The target was the plasmid maintenance system killer protein: MIRSFRDRRTALVWEGRQSRRLPPDIQSTALRELRMIAAAARLEDLRVPPNNRLEQLHGDRAGQHSIRINQQWRICFGWSEGGADDVEIVD

The starting nanobody, numbered sequentially along its chain, was: EVQLVESGGGLVQPGRSLTLSCAASGFTFSNAVMGWYRQAPGKQRELVAAIMDDYFLYADSVKGRFTISRDNAKNSIYLQMNSLRPEDTALYYCAAQFVSDHGHSYWGQGTQVTVSS

This is the structural model for those sequences.
């Protein structure tokens, strides 16, 4: 489940709309990854497929996790109680 | 009012098949990520399969054995479970999360699947 988005460009992709603030060639993959986050009941559900490369983040993003869109782009989010918060597409 | 009602669970022998059904009401199907989830005693609830539009997700443990499908005219999703194993024993839930209203998910009451010799 997704409970919140960090920014509008991420929310637009979730709604199936193009965001002008993101490269057009990543947005279909980003939507697919957002749908995986929405479908997850536990954090471990996001280890499938393995190319998600689920990672725990550190430093300024300590307590967050990420899954990959591609080599450059990823989705960061907090996780608690079967859901994701502050979901954000980042470079 | 959003309602999700599962059916089709039961007791079966290993290697057999079951089909689960989830009838949905109170929302338009195109606005939701729909899925099947399961919870065995003492374990966390886990994703089994999900569908949104033509996109499909499966847990590795069920790939090749289970198939999720959707019938928009009946406002229903299904889970075809083939080659059942004892480790598939669980309470199976249908769930929905709306695309346009983050922070809300809806769950059925669950249907029990027991695979035992």
């Amino acid at each position: 489940m997704i409970r919140s988005f960090r920014d509008r460009r991420t929310a637009l992709v979730w709604e199936g709309r193009q965001s002008r603030r993101l490269p057009p060639d990543i947005q279909s993959t980003a939507l697919r990854e957002l749908r995986m986050i929405a479908a997850a009941a536990r954090l471990e559900d996001l280890r499938v497929p393995p190319n998600n490369r689920l990672e725990q983040l550190h430093g300024d993003r300590a307590g967050q996790h990420s899954i990959r869109i591609n080599q450059q782009w990823r989705i960061c989010f907090g996780w608690s109680e079967g859901g994701a918060d502050d979901v954000e597409i980042v470079d | 009012e959003v309602q999700l009602v599962e059916s089709g669970g039961g007791l079966v022998q290993p290697g057999r098949s079951l089909t689960l059904s989830c009838a949905a009401s109170g929302f338009t199907f195109s606005n939701a990520v729909m899925g099947w989830y399961r919870q065995a005693p003492g374990k966390q609830r886990e994703l089994v399969a999900a569908i949104m539009d033509d996109y499909f997700l499966y847990a590795d443990s069920v790939k090749g054995r289970f198939t999720i499908s959707r019938d928009n005219a009946k406002n229903s999703i299904y889970l075809q479970m083939n080659s059942l194993r004892p480790e598939d024993t669980a309470l199976y839930y249908c769930a929905a999360q709306f695309v346009s209203d983050h922070g809300h998910s809806y769950w059925g009451q669950g249907t029990q699947v027991t695979v035992s010799s």

All structures and changes in binding described here were computed predictions, and none was checked by experiment.

## Variant 1: Y55W

Y55W enlarged an aromatic residue in the binder's CDR2 that rested against target R32 and M36. The variant came out far behind the starting design in the prediction. No reliable binding pose emerged, so its contacts could not be read. The larger indole may not have fitted against the target helix.

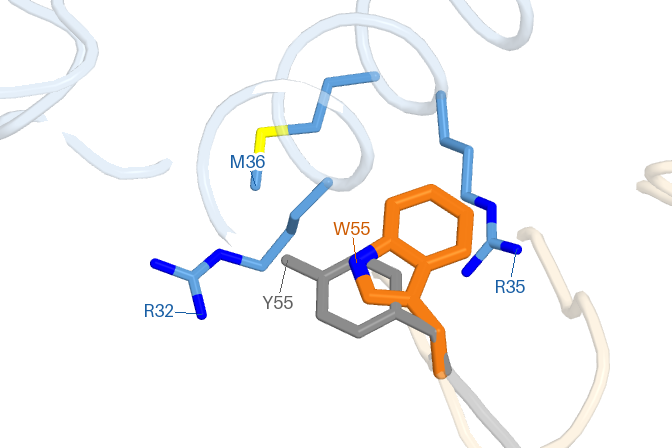
Y55W is laid onto the earlier design's pose, with the old side chain in gray, the new one in orange and target R32, R35 and M36 in blue. Dashes in these pictures mark polar contacts in a single prediction; the text counts only contacts that most of the models share.

## Variant 2: H104R

In CDR3, H104R replaced a histidine that only grazed target M1. The prediction put it about level with the starting design, which remained the current lead. The arginine found no steady partner, although binder W107 now touched M1. Position 104 probably contributed little with either side chain.

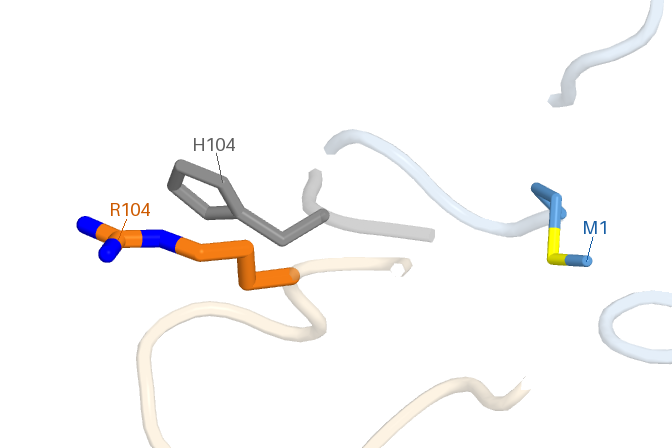
H104R is shown beside target M1.

## Variant 3: M52A+H104R

M52A shortened a CDR2 methionine lying against target R35, while H104R again replaced the histidine near target M1. Together they came out behind in the prediction.

A52 still touched R35 and R104 had no lasting contact, but the pose shifted. Framework Y37 lost its hydrogen bond to the backbone of target A39 and its packing against A39 and A41. Binder V33 instead reached target R35 and A38, and binder L47 reached A41. Since H104R alone had changed little, the missing methionine bulk was the likelier cause.

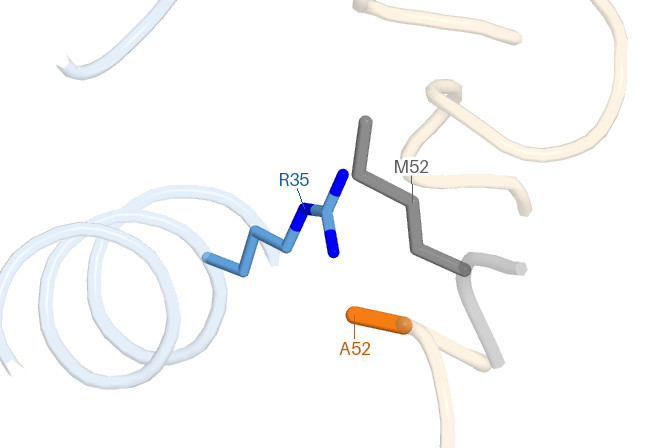
The M52A edit is shown with target R35.

## Variant 4: V99Y

V99Y altered a CDR3 valine that leaned on target W14 and formed a backbone hydrogen bond with it. In the prediction this variant fell far behind the current lead, and it could not be placed confidently on the target. The space beside W14 plausibly suited a compact side chain better than a long aromatic one.

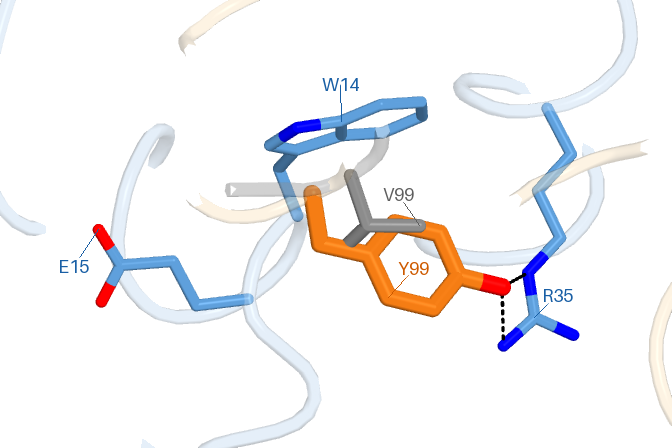
V99Y appears with target W14, E15 and R35.

## Variant 5: Y58V

Y58V removed a CDR2 ring that made only glancing contact with target V48. The predicted result was roughly a tie, and the edit was not kept. Valine brushed V48 just as lightly, while binder V33 gained contact with target R35. The ring at position 58 thus seemed dispensable.

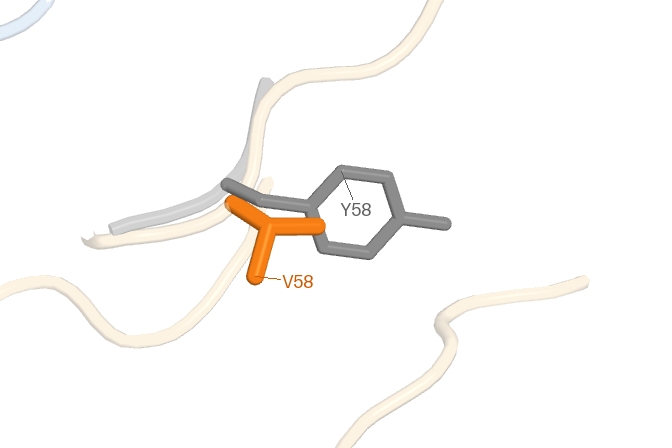
Y58V is shown with no target residue close enough to draw.

## Variant 6: Q97L+H102T

Q97L+H102T changed two CDR3 residues. Q97 had packed against target M1 and I2 and hydrogen-bonded to the I2 backbone, while H102 had touched target F5. The pair came out far behind in the prediction, with no dependable pose. Leucine cannot make the hydrogen bonds of a glutamine amide, which offered one explanation, but the two edits were not separated.

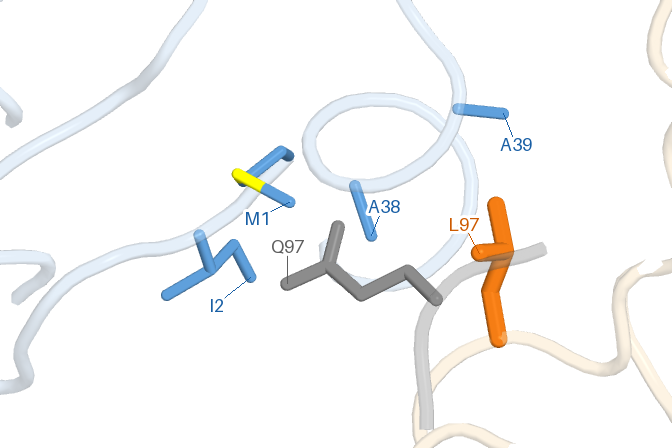
The Q97L edit is shown among target M1, I2, A38 and A39.

## Variant 7: G103W

G103W put a tryptophan in place of a CDR3 glycine whose backbone hydrogen-bonded to that of target I2. The prediction left it far behind the current lead and yielded no trustworthy complex. The broad, rigid indole may have been too large or awkwardly shaped to sit beside the target's N-terminal segment.

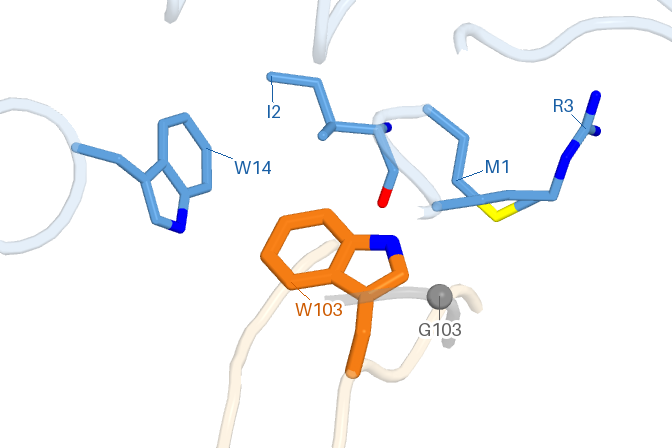
G103W is laid onto the earlier design's pose near target M1, I2, R3 and W14.

## Variant 8: Q97Y

Q97Y changed only the CDR3 glutamine that contacted target M1 and bonded to the I2 backbone. This single edit came out far behind in the prediction. With no reliable pose, the cause had to be inferred: a tyrosine could have crowded the site, and its hydroxyl was unlikely to land where the amide had been.

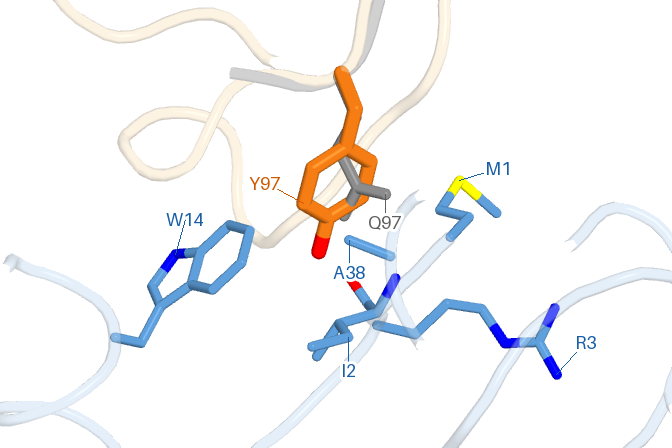
Q97Y is overlaid on the earlier design's pose with target M1, I2, R3, W14 and A38.

## Variant 9: Q97V+H102T

Q97V+H102T placed short, branched residues at the CDR3 positions that had contacted target M1 and I2, and target F5, respectively. The variant finished far behind in the prediction, and its placement was uncertain. Valine lacks both the reach and the polar tip of glutamine, a plausible cause, although H102T may have contributed.

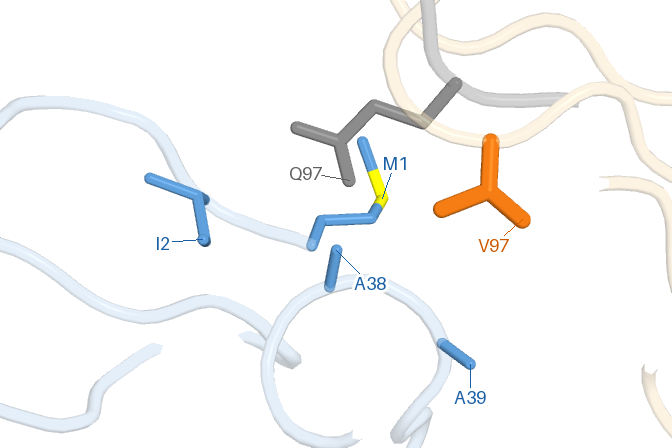
The Q97V edit appears with target M1, I2, A38 and A39.

## Variant 10: Q97H+V99Y

Q97H+V99Y replaced both the CDR3 glutamine bonded to target I2 and the valine against target W14. Compared with the current lead, it came out far behind in the prediction. No convincing pose was found. V99Y alone had been enough for such a drop, so the variant said little about histidine at position 97.

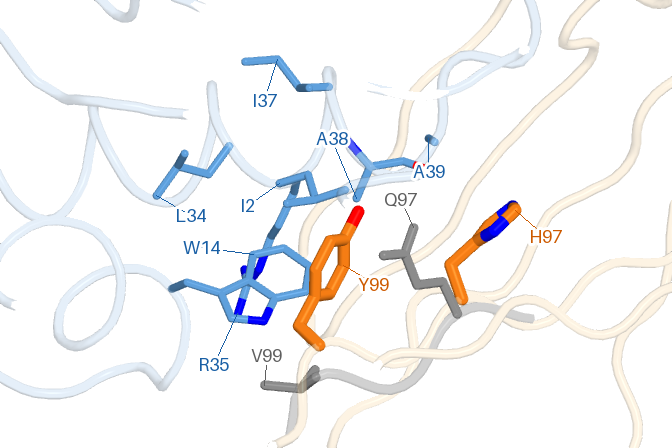
Q97H+V99Y is laid onto the earlier design's pose, with target residues including I2, W14, R35 and A38.

## Variant 11: F98L

F98L exchanged a CDR3 phenylalanine that skimmed target W14 for a smaller hydrophobic residue. It came out ahead in the prediction and became the current lead. Leucine also only skimmed W14. Elsewhere, binder V33 gained contact with target R35, and binder L47 lost contact with target A39. These small changes did not explain the gain.

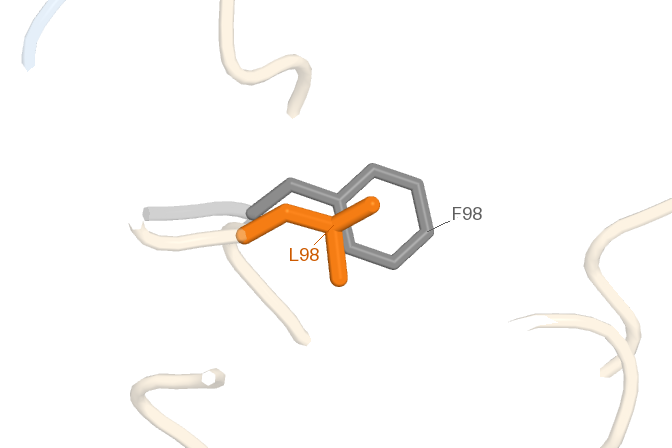
F98L is shown without target residues, as none lay close enough.

## Variant 12: V33L+G103L

V33L+G103L introduced leucines into CDR1 and CDR3. In the current lead, V33 lay against target W14, R35 and A39, while G103 scarcely reached target I2. The prediction placed the pair ahead, and both edits were carried forward with F98L.

L33 touched R35 and A39, and L103 nestled against target R3, S4, F5 and W14. Binder L47 regained target A39, binder Y55 traded target M36 for R35, and binder E46 sat near the like-charged target D45. Leucine at 103 probably filled space beside the aromatic rings that glycine left empty and that the bulkier tryptophan could not use. This variant alone could not divide the credit between the edits.

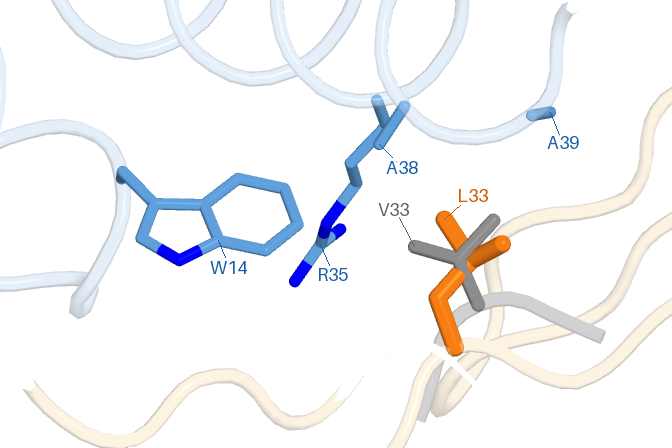
The V33L edit is shown with target W14, R35, A38 and A39.

## Variant 13: L103G+H104R

L103G+H104R removed the CDR3 leucine touching target R3, S4, F5 and W14, and replaced its neighbor, which had no steady contact. The variant came out behind the current lead in the prediction. G103 merely brushed target I2 and R104 stayed unengaged, while binder Q97 picked up target A38. Given the earlier tie for H104R, the lost leucine packing was the probable cause.

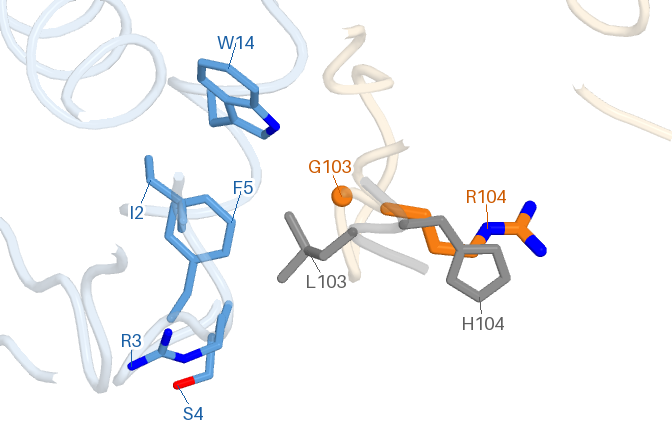
L103G+H104R appears with target I2, R3, S4, F5 and W14.

## Variant 14: L33V

L33V restored valine at the CDR1 position where leucine touched target R35 and A39. In the prediction, the reversal fell behind. V33 kept R35 but lost A39, as did binder L47, and CDR2 contacts rearranged, with M52 and Y55 meeting target M36. This isolated a predicted benefit of L33, likely from its longer reach toward the small A39 on the target helix.

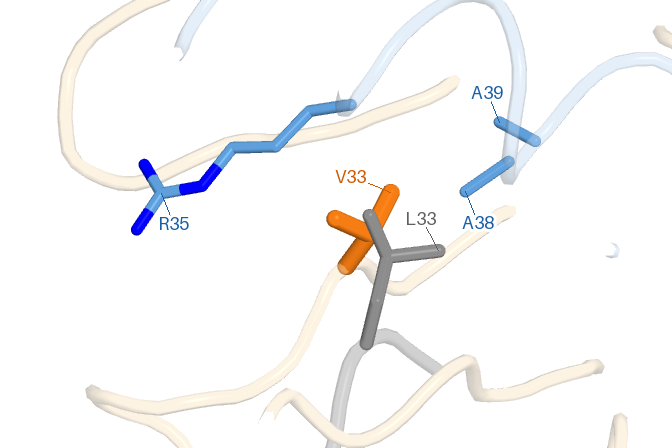
L33V is shown beside target R35, A38 and A39.

## Variant 15: H102V+H104R

H102V+H104R replaced two CDR3 histidines, neither of which held a steady target contact in the current lead. The variant came out about even in the prediction and was not adopted. Neither new side chain engaged the target, suggesting that both positions were tolerant in this design. The backbone hydrogen bond between binder V99 and target W14 disappeared without evident cost.

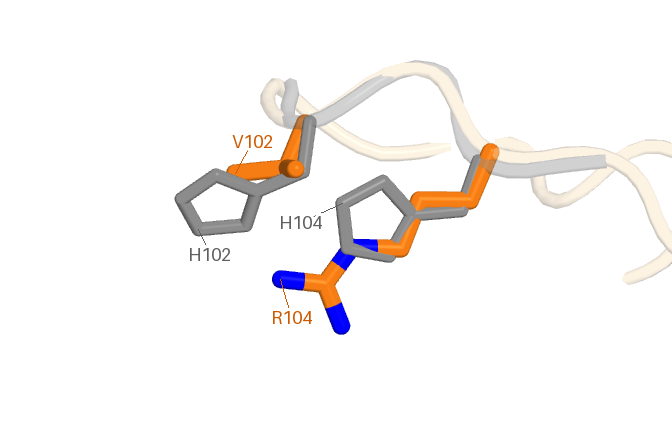
H102V+H104R is shown with no target residue near enough to include.

## Variant 16: M52A

M52A, this time alone, trimmed the CDR2 methionine resting on target R35. The prediction put it behind the current lead. Alanine still touched R35, and binder V99 lost its backbone hydrogen bond to target W14, though that loss had been tolerated in the preceding variant. More plausibly, methionine covered the aliphatic stem of R35 better than a methyl group could.

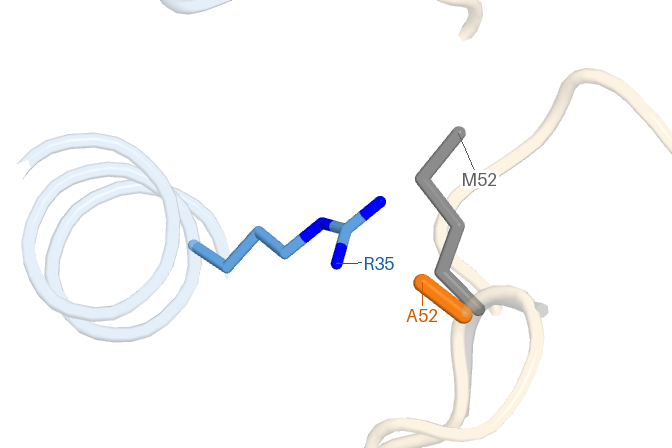
M52A appears next to target R35.

## Variant 17: H104R

H104R was made alone in the current lead, where this CDR3 histidine had no persistent target partner. The two designs were about level in the prediction, and the edit was left out. Arginine found no partner either, which supported attributing the drop with L103G+H104R to the removal of leucine.

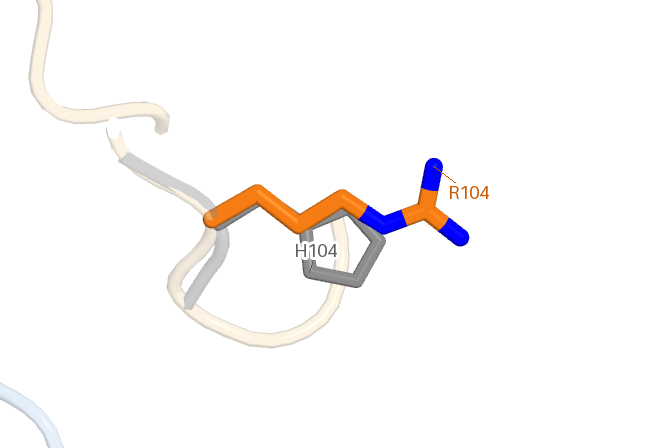
H104R is shown with no target residue within drawing distance.

## What the predictions favored

The best design, V33L+F98L+G103L, came out far ahead of the start in the prediction and had a confidently modelled interface. Its sequence was: EVQLVESGGGLVQPGRSLTLSCAASGFTFSNALMGWYRQAPGKQRELVAAIMDDYFLYADSVKGRFTISRDNAKNSIYLQMNSLRPEDTALYYCAAQLVSDHLHSYWGQGTQVTVSS

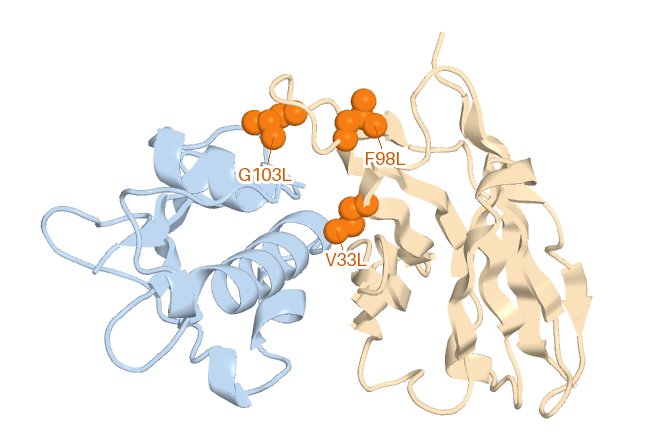
The whole final complex is shown with the target in pale blue, the binder in pale orange and the side chains that differ from the start as orange spheres.

Along the target helix bearing R35, the predictions favored fairly long aliphatic side chains, with binder L33 against R35 and A39 and binder M52 against R35. Binder D53 formed a salt bridge with the same arginine, while binder Y55 covered R32 and R35. Framework Y37, E46 and L47 extended the interface across target A39, A41, R42 and D45, although they and D53 were never varied.

Around the target's N-terminal segment and W14, the preferred CDR3 had glutamine at 97 to bond with the I2 backbone, a compact valine at 99 and leucine at 103 against F5 and W14. Leucine was also preferred to phenylalanine at 98, for no clear structural reason. Binder positions 58 and 104, and 102 in the final design, tolerated the edits tried without gaining from them.

The predictions argued against replacing binder Q97, shortening M52, or introducing larger aromatics as in Y55W, V99Y and G103W. Overall, they favored medium-sized hydrophobic side chains packed around a preserved hydrogen bond to the target's backbone.